The target is an ImmA/IrrE family metallo-endopeptidase from Alphaproteobacteria.

Target sequence: MIIPSKFIPIIDKYTAEAPVNLGGLASELGLEVYQSTLEPKISGLIEPSNTAPSGFLIKLNRHDPIVRQRFTLAHEIAHFLLHRFDIGRGVVDDTLYRSNLSDRKEVEANKLAARLIMPMRKIREEMSQLEHLTEDQIVEHLAKKFKVSQEAMRIKIGL

Starting minibinder sequence: MIKLTKKQIKELKRILDRAGRNDVPIGADFGYLTKPKLSKKQKERDKIILFFYKILEEQEKEA

Predicted complex (target, then binder):
């Protein structure tokens, strides 16, 4: 999927540091973000907004752990970057069709979200200072630095 | 026990979602989501909203 070129400089700006300032990224993209009480199975959502400069708002389930809310925010930002033309189409009559599109787009959103919250360039930069540590110590350090779960960081770097 | 249709459950979930007077906006703060500071009234409203989501989830399993 192609990210609109006008967003690339903004993404590069915010992914140059760890932890990634996802709130700042969302704000500069013109997104409004809220911490909300949502249905317990729902981690977050993105929907049309009449007030946000981008035309969209994000709600995060504030009853999730903060580390999960951070990934959810990255995930919804990814939907904005990749799938914004599909947002707000509502429930469609063809449930099978909607389900198939949603699954593929969720995979795409998860992949981009991981790149936003755990940018490999910054990870490599940080790892150059950790060569003396064990794999477990590296994962623990990076997870704390990027404010992600150890499991997510372990998957990201192949450990 | 009241039985709700799938359409009624969906609409009630939309109503609960729009009860977003408890939404806490994230400012342009650098870097970090933090746990929002909620008033006592906001905490009580959260409990009510979550209670009704649980009821609707149970109805959905039976519908």
């Amino acid at each position: 999927m192609i990210i609109p070129s006008k967003f690339i400089p903004i993404i590069d700006k915010y992914t140059a540091e760890a932890p990634v300032n996802l709130g700042g990224l969302a704000s500069e993209l013109g997104l409004e973000v809220y911490q909300s009480t949502l249905e317990p199975k729902i981690s977050g959502l993105i929907e049309p907004s009449n007030t946000a400069p981008s035309g969209f708002l994000i709600k995060l389930n504030r009853h999730d752990p903060i580390v999960r809310q951070r990934f959810t925010l990255a995930h919804e930002i990814a939907h904005f970057l990749l799938h914004r033309f599909d947002i707000g189409r509502g429930v469609v009559d063809d449930t099978l069709y909607r389900s198939n599109l949603s699954d593929r787009k969720e995979v795409e959103a998860n992949k981009l979200a991981a790149r936003l919250i755990m940018p490999m360039r910054k990870i490599r930069e940080e790892m150059s200072q950790l060569e003396h540590l064990t794999e477990d110590q590296i994962v623990e350090h990076l997870a704390k630095k990027f404010k992600v779960s150890q499991e997510a960081m372990r998957i990201k770097i192949g450990l | 026990m009241i039985k709700l249709t799938k359409k009624q459950i969906k609409e009630l979930k939309r109503i609960l979602d729009r009860a977003g007077r408890n939404d806490v906006p994230i400012g342009a703060d650098f870097g970090y989501l933090t746990k929002p500071k909620l008033s006592k009234k906001q905490k009580e409203r959260d409990k009510i909203i979550l209670f009704f989501y649980k009821i609707l989830e149970e109805q959905e399993k039976e519908a």

Every structure and change in binding described here is a computed prediction, not a measurement.

Trial 1 mutates Arg18 to Ser in the binder's first helix, where the arginine has no lasting contact with the target. The mutant scores level with the parent sequence, which is retained. Serine finds no partner either, suggesting that this side chain contributes little here.

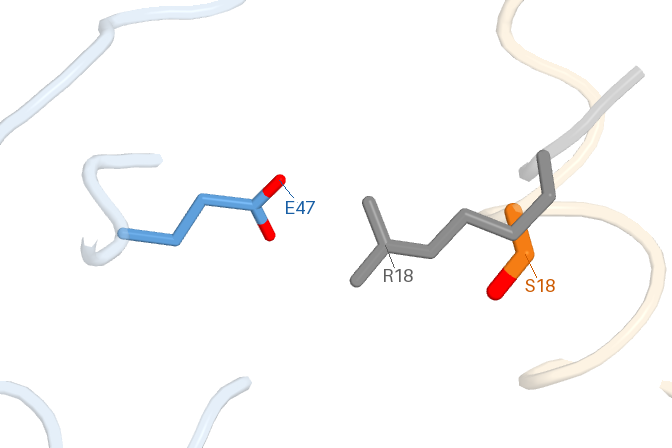
Arg18 to Ser beside target Glu47, with the old side chain gray, the new one orange and the target blue. Only one of the repeated predictions is pictured each time, with dashes for its possible hydrogen bonds; some don't hold up in repeat predictions, and the text doesn't count them.

Trial 2 changes Glu57 to Leu in the second helix, replacing a residue that forms a salt bridge with target Lys41. The score hardly moves, and the parent stays. Leucine makes no stable contact, so the bridge appears dispensable.

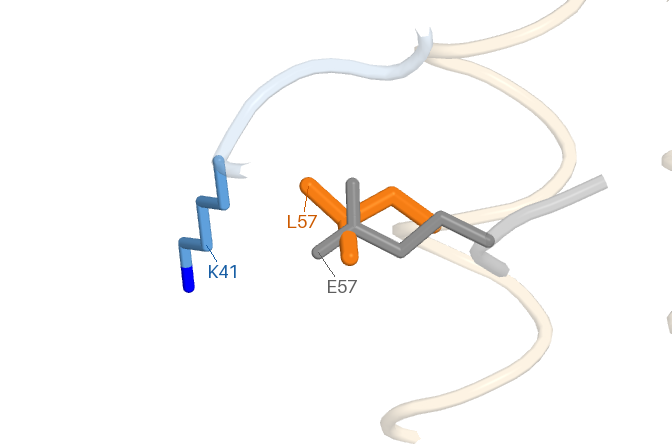
Glu57 to Leu, with target Lys41.

In trial 3, Leu50 to Ile alters a second-helix residue lying against target Thr37 and His63. The two sequences score alike, and leucine is kept. Isoleucine retains only the His63 contact, apparently at little cost.

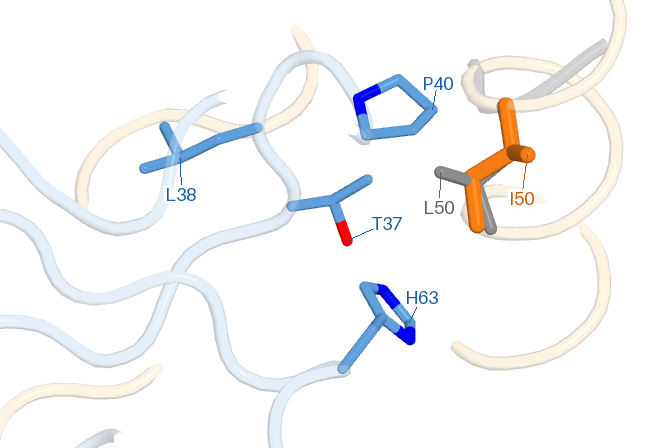
Leu50 to Ile among target Thr37, Leu38, Pro40 and His63.

Trial 4 mutates Asp17 to Leu in the first helix, where the aspartate sits near another negative charge, target Glu47. This scores below the parent and is dropped. Leucine rests against target Leu38 and Glu39, while binder Lys13 loses its packing and salt bridge with Glu39. That disruption may outweigh any relief from charge repulsion.

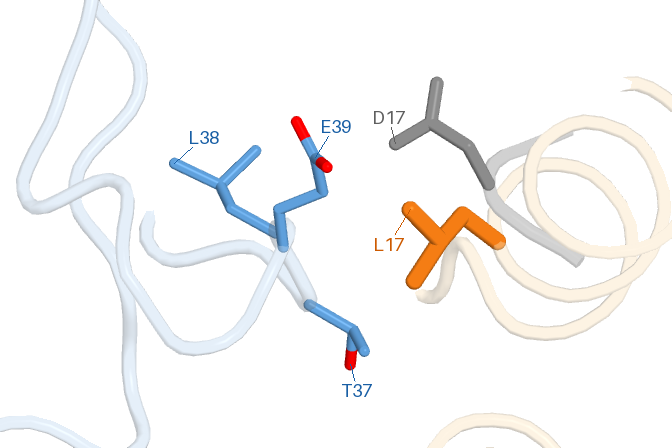
Asp17 to Leu near target Thr37, Leu38 and Glu39, with the old binder overlaid on the new pose.

Trial 5 changes Ala28 to Met in the loop between the binder's helices, where alanine has no regular target partner. The score is essentially unchanged, so alanine remains. Methionine reaches target Gly23 and Ser27, but added contact alone does not improve predicted binding.

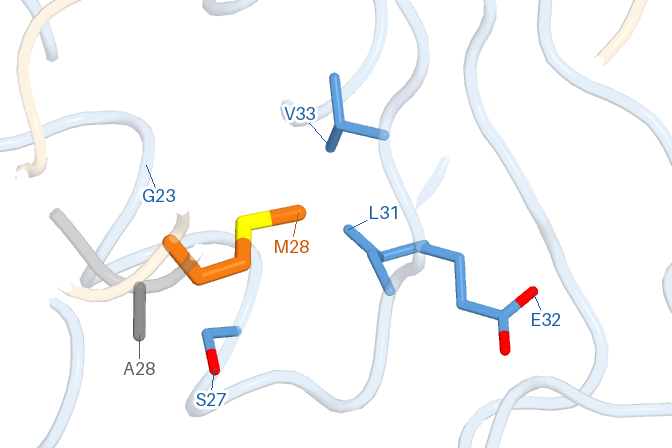
Ala28 to Met, with target Gly23, Ser27 and Val33.

Trial 6 makes the mutation Asp46 to Asn in the second helix. On the target, this aspartate hydrogen-bonds to Thr37, forms a salt bridge with Arg62 and touches His63. The mutant scores below the parent and is discarded. The neutral amide keeps the Thr37 bond but neither of the other contacts, and binder Asn22 and Asp23 lose hydrogen bonds too. Since the side chains are similar in size, the missing charge is the likely cause.

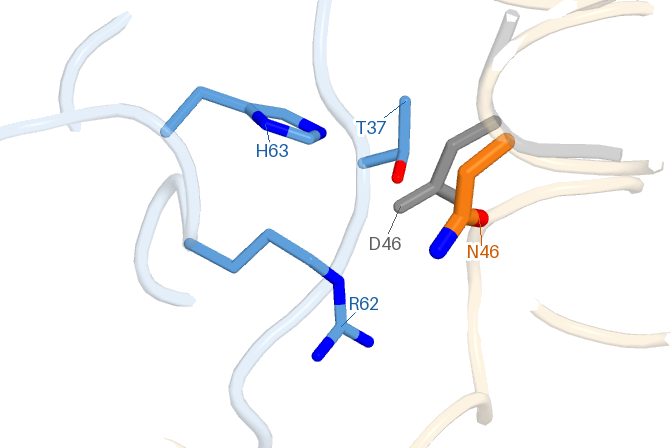
Asp46 to Asn, facing target Thr37, Arg62 and His63.

In trial 7, Asp46 to Lys replaces the same partner of target Thr37, Arg62 and His63. It scores far below the parent, and aspartate stays. The modelled complex is too uncertain for contacts to be assigned, although a long, positive side chain would plausibly repel Arg62.

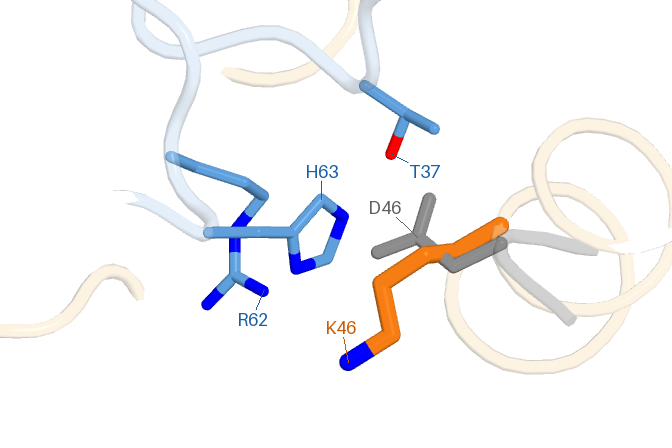
Asp46 to Lys, with target Thr37, Arg62 and His63.

Trial 8 introduces Arg18 to Tyr at the first-helix position where arginine lacks a steady partner. The result is on a par with the parent, which stands. Like serine, the aromatic ring forms no persistent target contact.

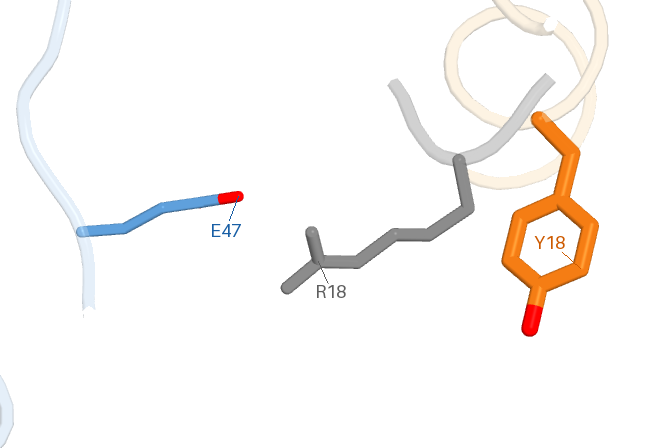
Arg18 to Tyr, with target Glu47.

Trial 9 mutates Asp17 to Trp, again replacing the acid near target Glu47. The variant scores below the parent and is set aside. Tryptophan spreads across target Thr37, Leu38, Glu39 and Pro40, and binder Lys13 once more loses its hold on Glu39. Both hydrophobic replacements seem to gain contact at a neighbor's expense.

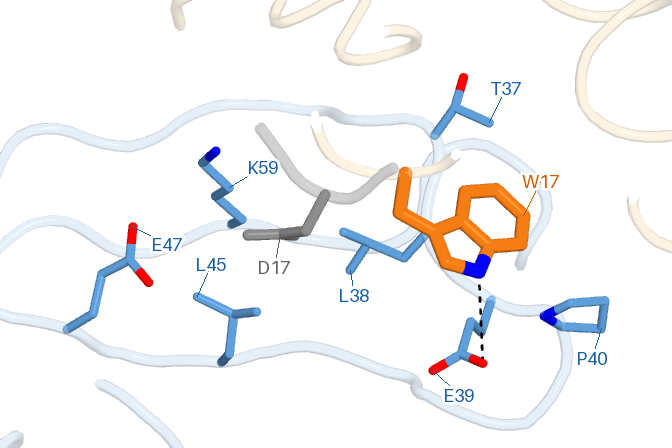
Asp17 to Trp, with target Thr37 through Pro40, Glu47 and Lys59.

Trial 10 changes Pro25 to Val in the loop, where proline leans on target Tyr34. There is no appreciable difference in score, and proline is retained. Valine touches the same tyrosine, so either small nonpolar residue seems to serve.

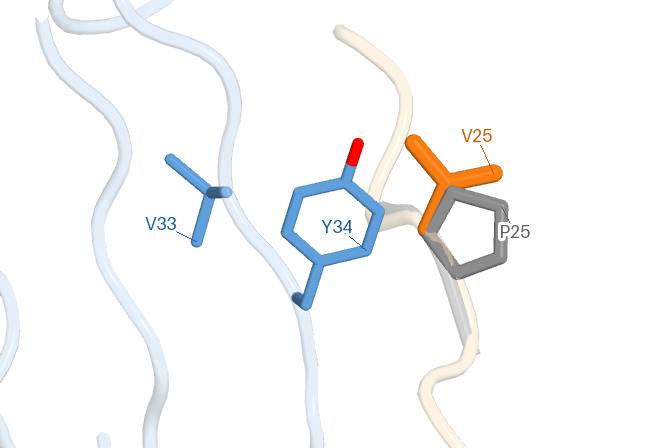
Pro25 to Val beside target Val33 and Tyr34.

In trial 11, the mutation is Asp17 to Asn, at the first-helix site near target Glu47. It scores above the parent and becomes the new parent sequence. Asparagine hydrogen-bonds to Glu47 and makes a backbone hydrogen bond with target Lys59, while binder Asn22 and Asp46 gain contacts with target Thr37. The amide probably helps by turning a repelling charge into a hydrogen-bond donor without adding bulk.

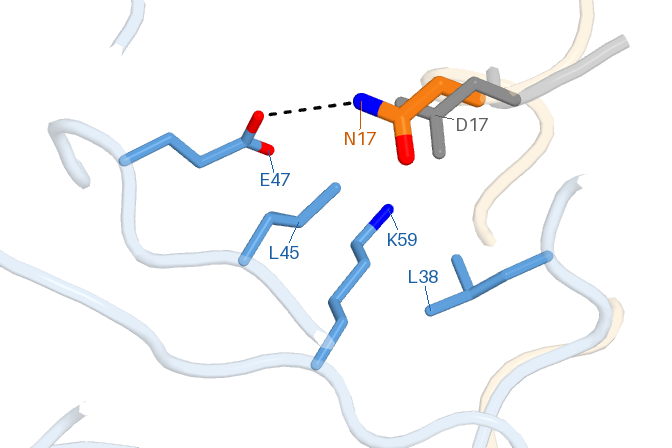
Asp17 to Asn among target Leu38, Leu45, Glu47 and Lys59.

Trial 12 mutates Tyr53 to Phe in the second helix, where the ring covers target Leu38, Glu39 and Pro40. The mutant scores above the parent, and Phe53 is carried forward with Asn17. Phenylalanine covers the same residues, while binder Asp46 loses its salt bridge with target Arg62. These contacts do not explain the gain, though removing the hydroxyl may avoid the cost of burying a polar group.

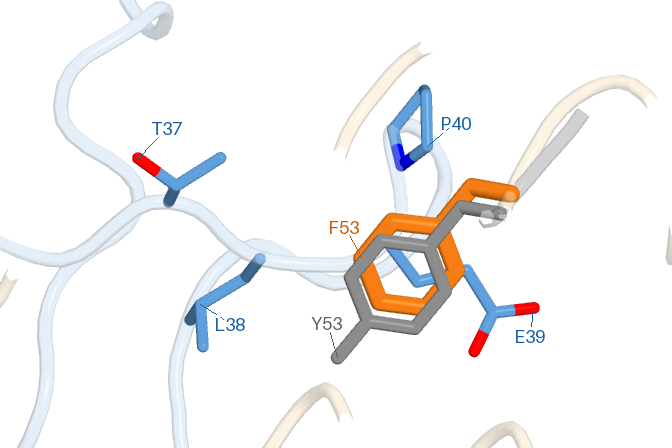
Tyr53 to Phe, with target Thr37, Leu38, Glu39 and Pro40.

Trial 13 changes Tyr32 to Glu at a loop position that touches target Pro19. It scores about even with the parent and is not adopted. Glutamate pairs with target Lys147 instead, and the bridge from binder Asp46 to target Arg62 returns. The charge pairs may simply offset the lost packing.

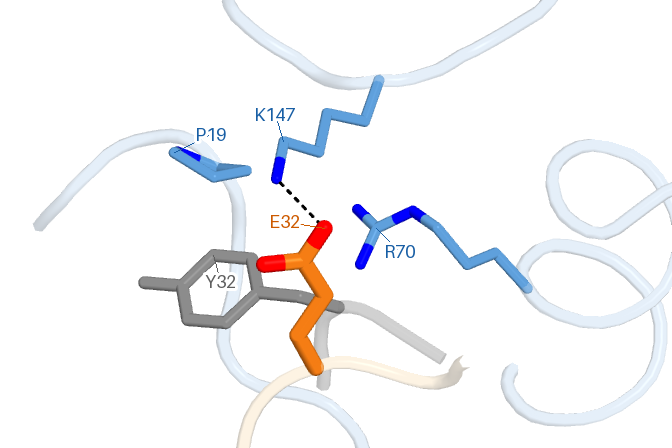
Tyr32 to Glu, with target Pro19, Arg70 and Lys147.

In trial 14, Gly31 to Ser adds a side chain where the loop backbone hydrogen-bonds to target Asn21. The score stays much the same, and glycine is kept. Serine only grazes Asn21, which suggests that the bond is not essential.

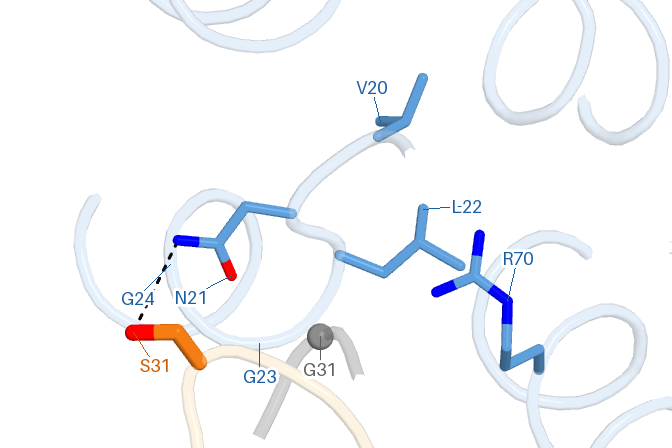
Gly31 to Ser near target Asn21, Gly23 and Arg70.

Trial 15 mutates Asn17 to Glu. In the current parent, this asparagine lies against target Leu38, hydrogen-bonds to the backbone of target Glu39 and keeps its backbone bond to target Lys59. The mutant scores far below the parent and is rejected. Of those contacts, glutamate preserves only the Lys59 bond. Its carboxylate cannot donate a hydrogen bond, and probably suits the acidic surroundings poorly.

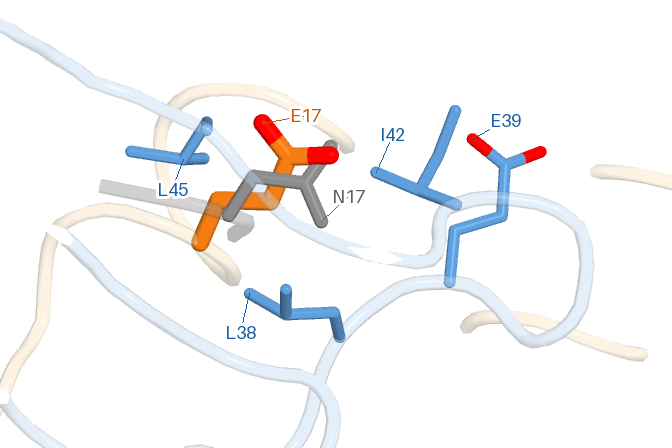
Asn17 to Glu among target Leu38, Glu39, Ile42 and Leu45.

Trial 16 changes Phe53 to Leu, replacing the ring that spans target Leu38, Glu39 and Pro40. The score falls far below that of the parent, so phenylalanine stays. Leucine reaches only Glu39, and like charges approach each other: binder Lys13 nears target Lys41, and binder Glu57 nears target Glu39. This patch seems to need a broad aromatic face as well as hydrophobicity.

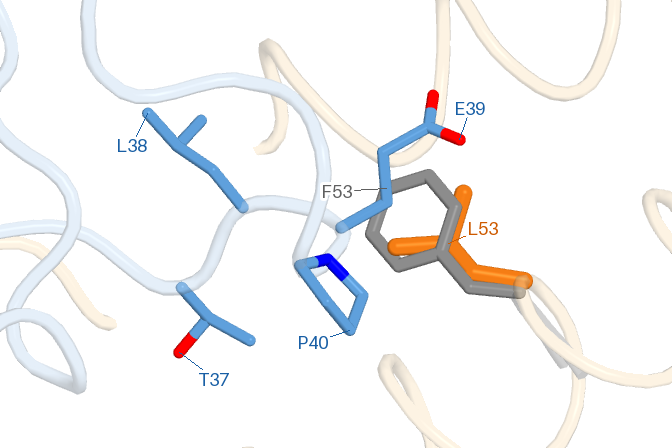
Phe53 to Leu, with target Thr37, Leu38, Glu39 and Pro40.

Trial 17 makes the mutation Phe30 to Leu in the loop, where the ring just brushes target Asn21. Mutant and parent score similarly, and the parent is retained. Leucine makes only glancing contact with target Asn21 and Gly23, so there was probably little packing to lose.

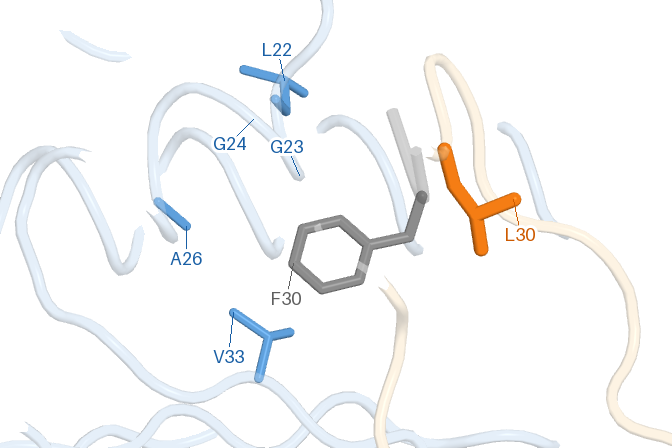
Phe30 to Leu near target Leu22, Gly23 and Val33.

The best design carries Asp17 to Asn and Tyr53 to Phe, and scores far above the starting sequence in predicted binding.

Final sequence: MIKLTKKQIKELKRILNRAGRNDVPIGADFGYLTKPKLSKKQKERDKIILFFFKILEEQEKEA

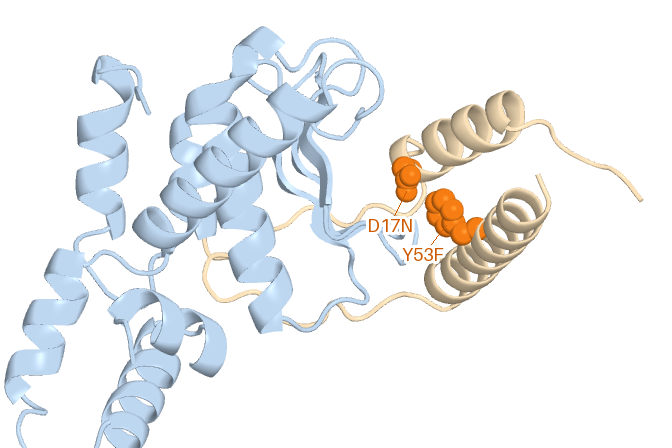
The final complex, with the target pale blue, the binder pale orange and the mutated side chains as orange spheres.

The predictions favor a binder that fits the target loop from Thr37 to Pro40, together with Arg62 and His63, and three binder positions stand out. Position 17 does best with a compact, neutral hydrogen-bond donor, asparagine, near the target's acidic Glu39 and Glu47. Position 53 favors an aromatic ring over target Leu38, Glu39 and Pro40, with phenylalanine ahead of tyrosine. Position 46 favors aspartate beside target Thr37, Arg62 and His63, even though its salt bridge comes and goes between models.

In the modelled complex, binder Val24 and Ile26 also pair backbone to backbone with a target strand at Gln35 and Val33. Binder Asp23 forms a salt bridge with target Lys59, and binder Leu33 nestles among target Leu60, Ile66, Gln69 and Arg70. No trial mutates these binder residues, so their preferences remain untested.

The predictions argue against acidic or bulky hydrophobic residues at binder position 17, leucine in place of the ring at 53, and removing or, especially, reversing the charge at 46. The substitutions tried at positions 18, 25, 28, 30, 31, 32, 50 and 57 are tolerated but bring no predicted gain.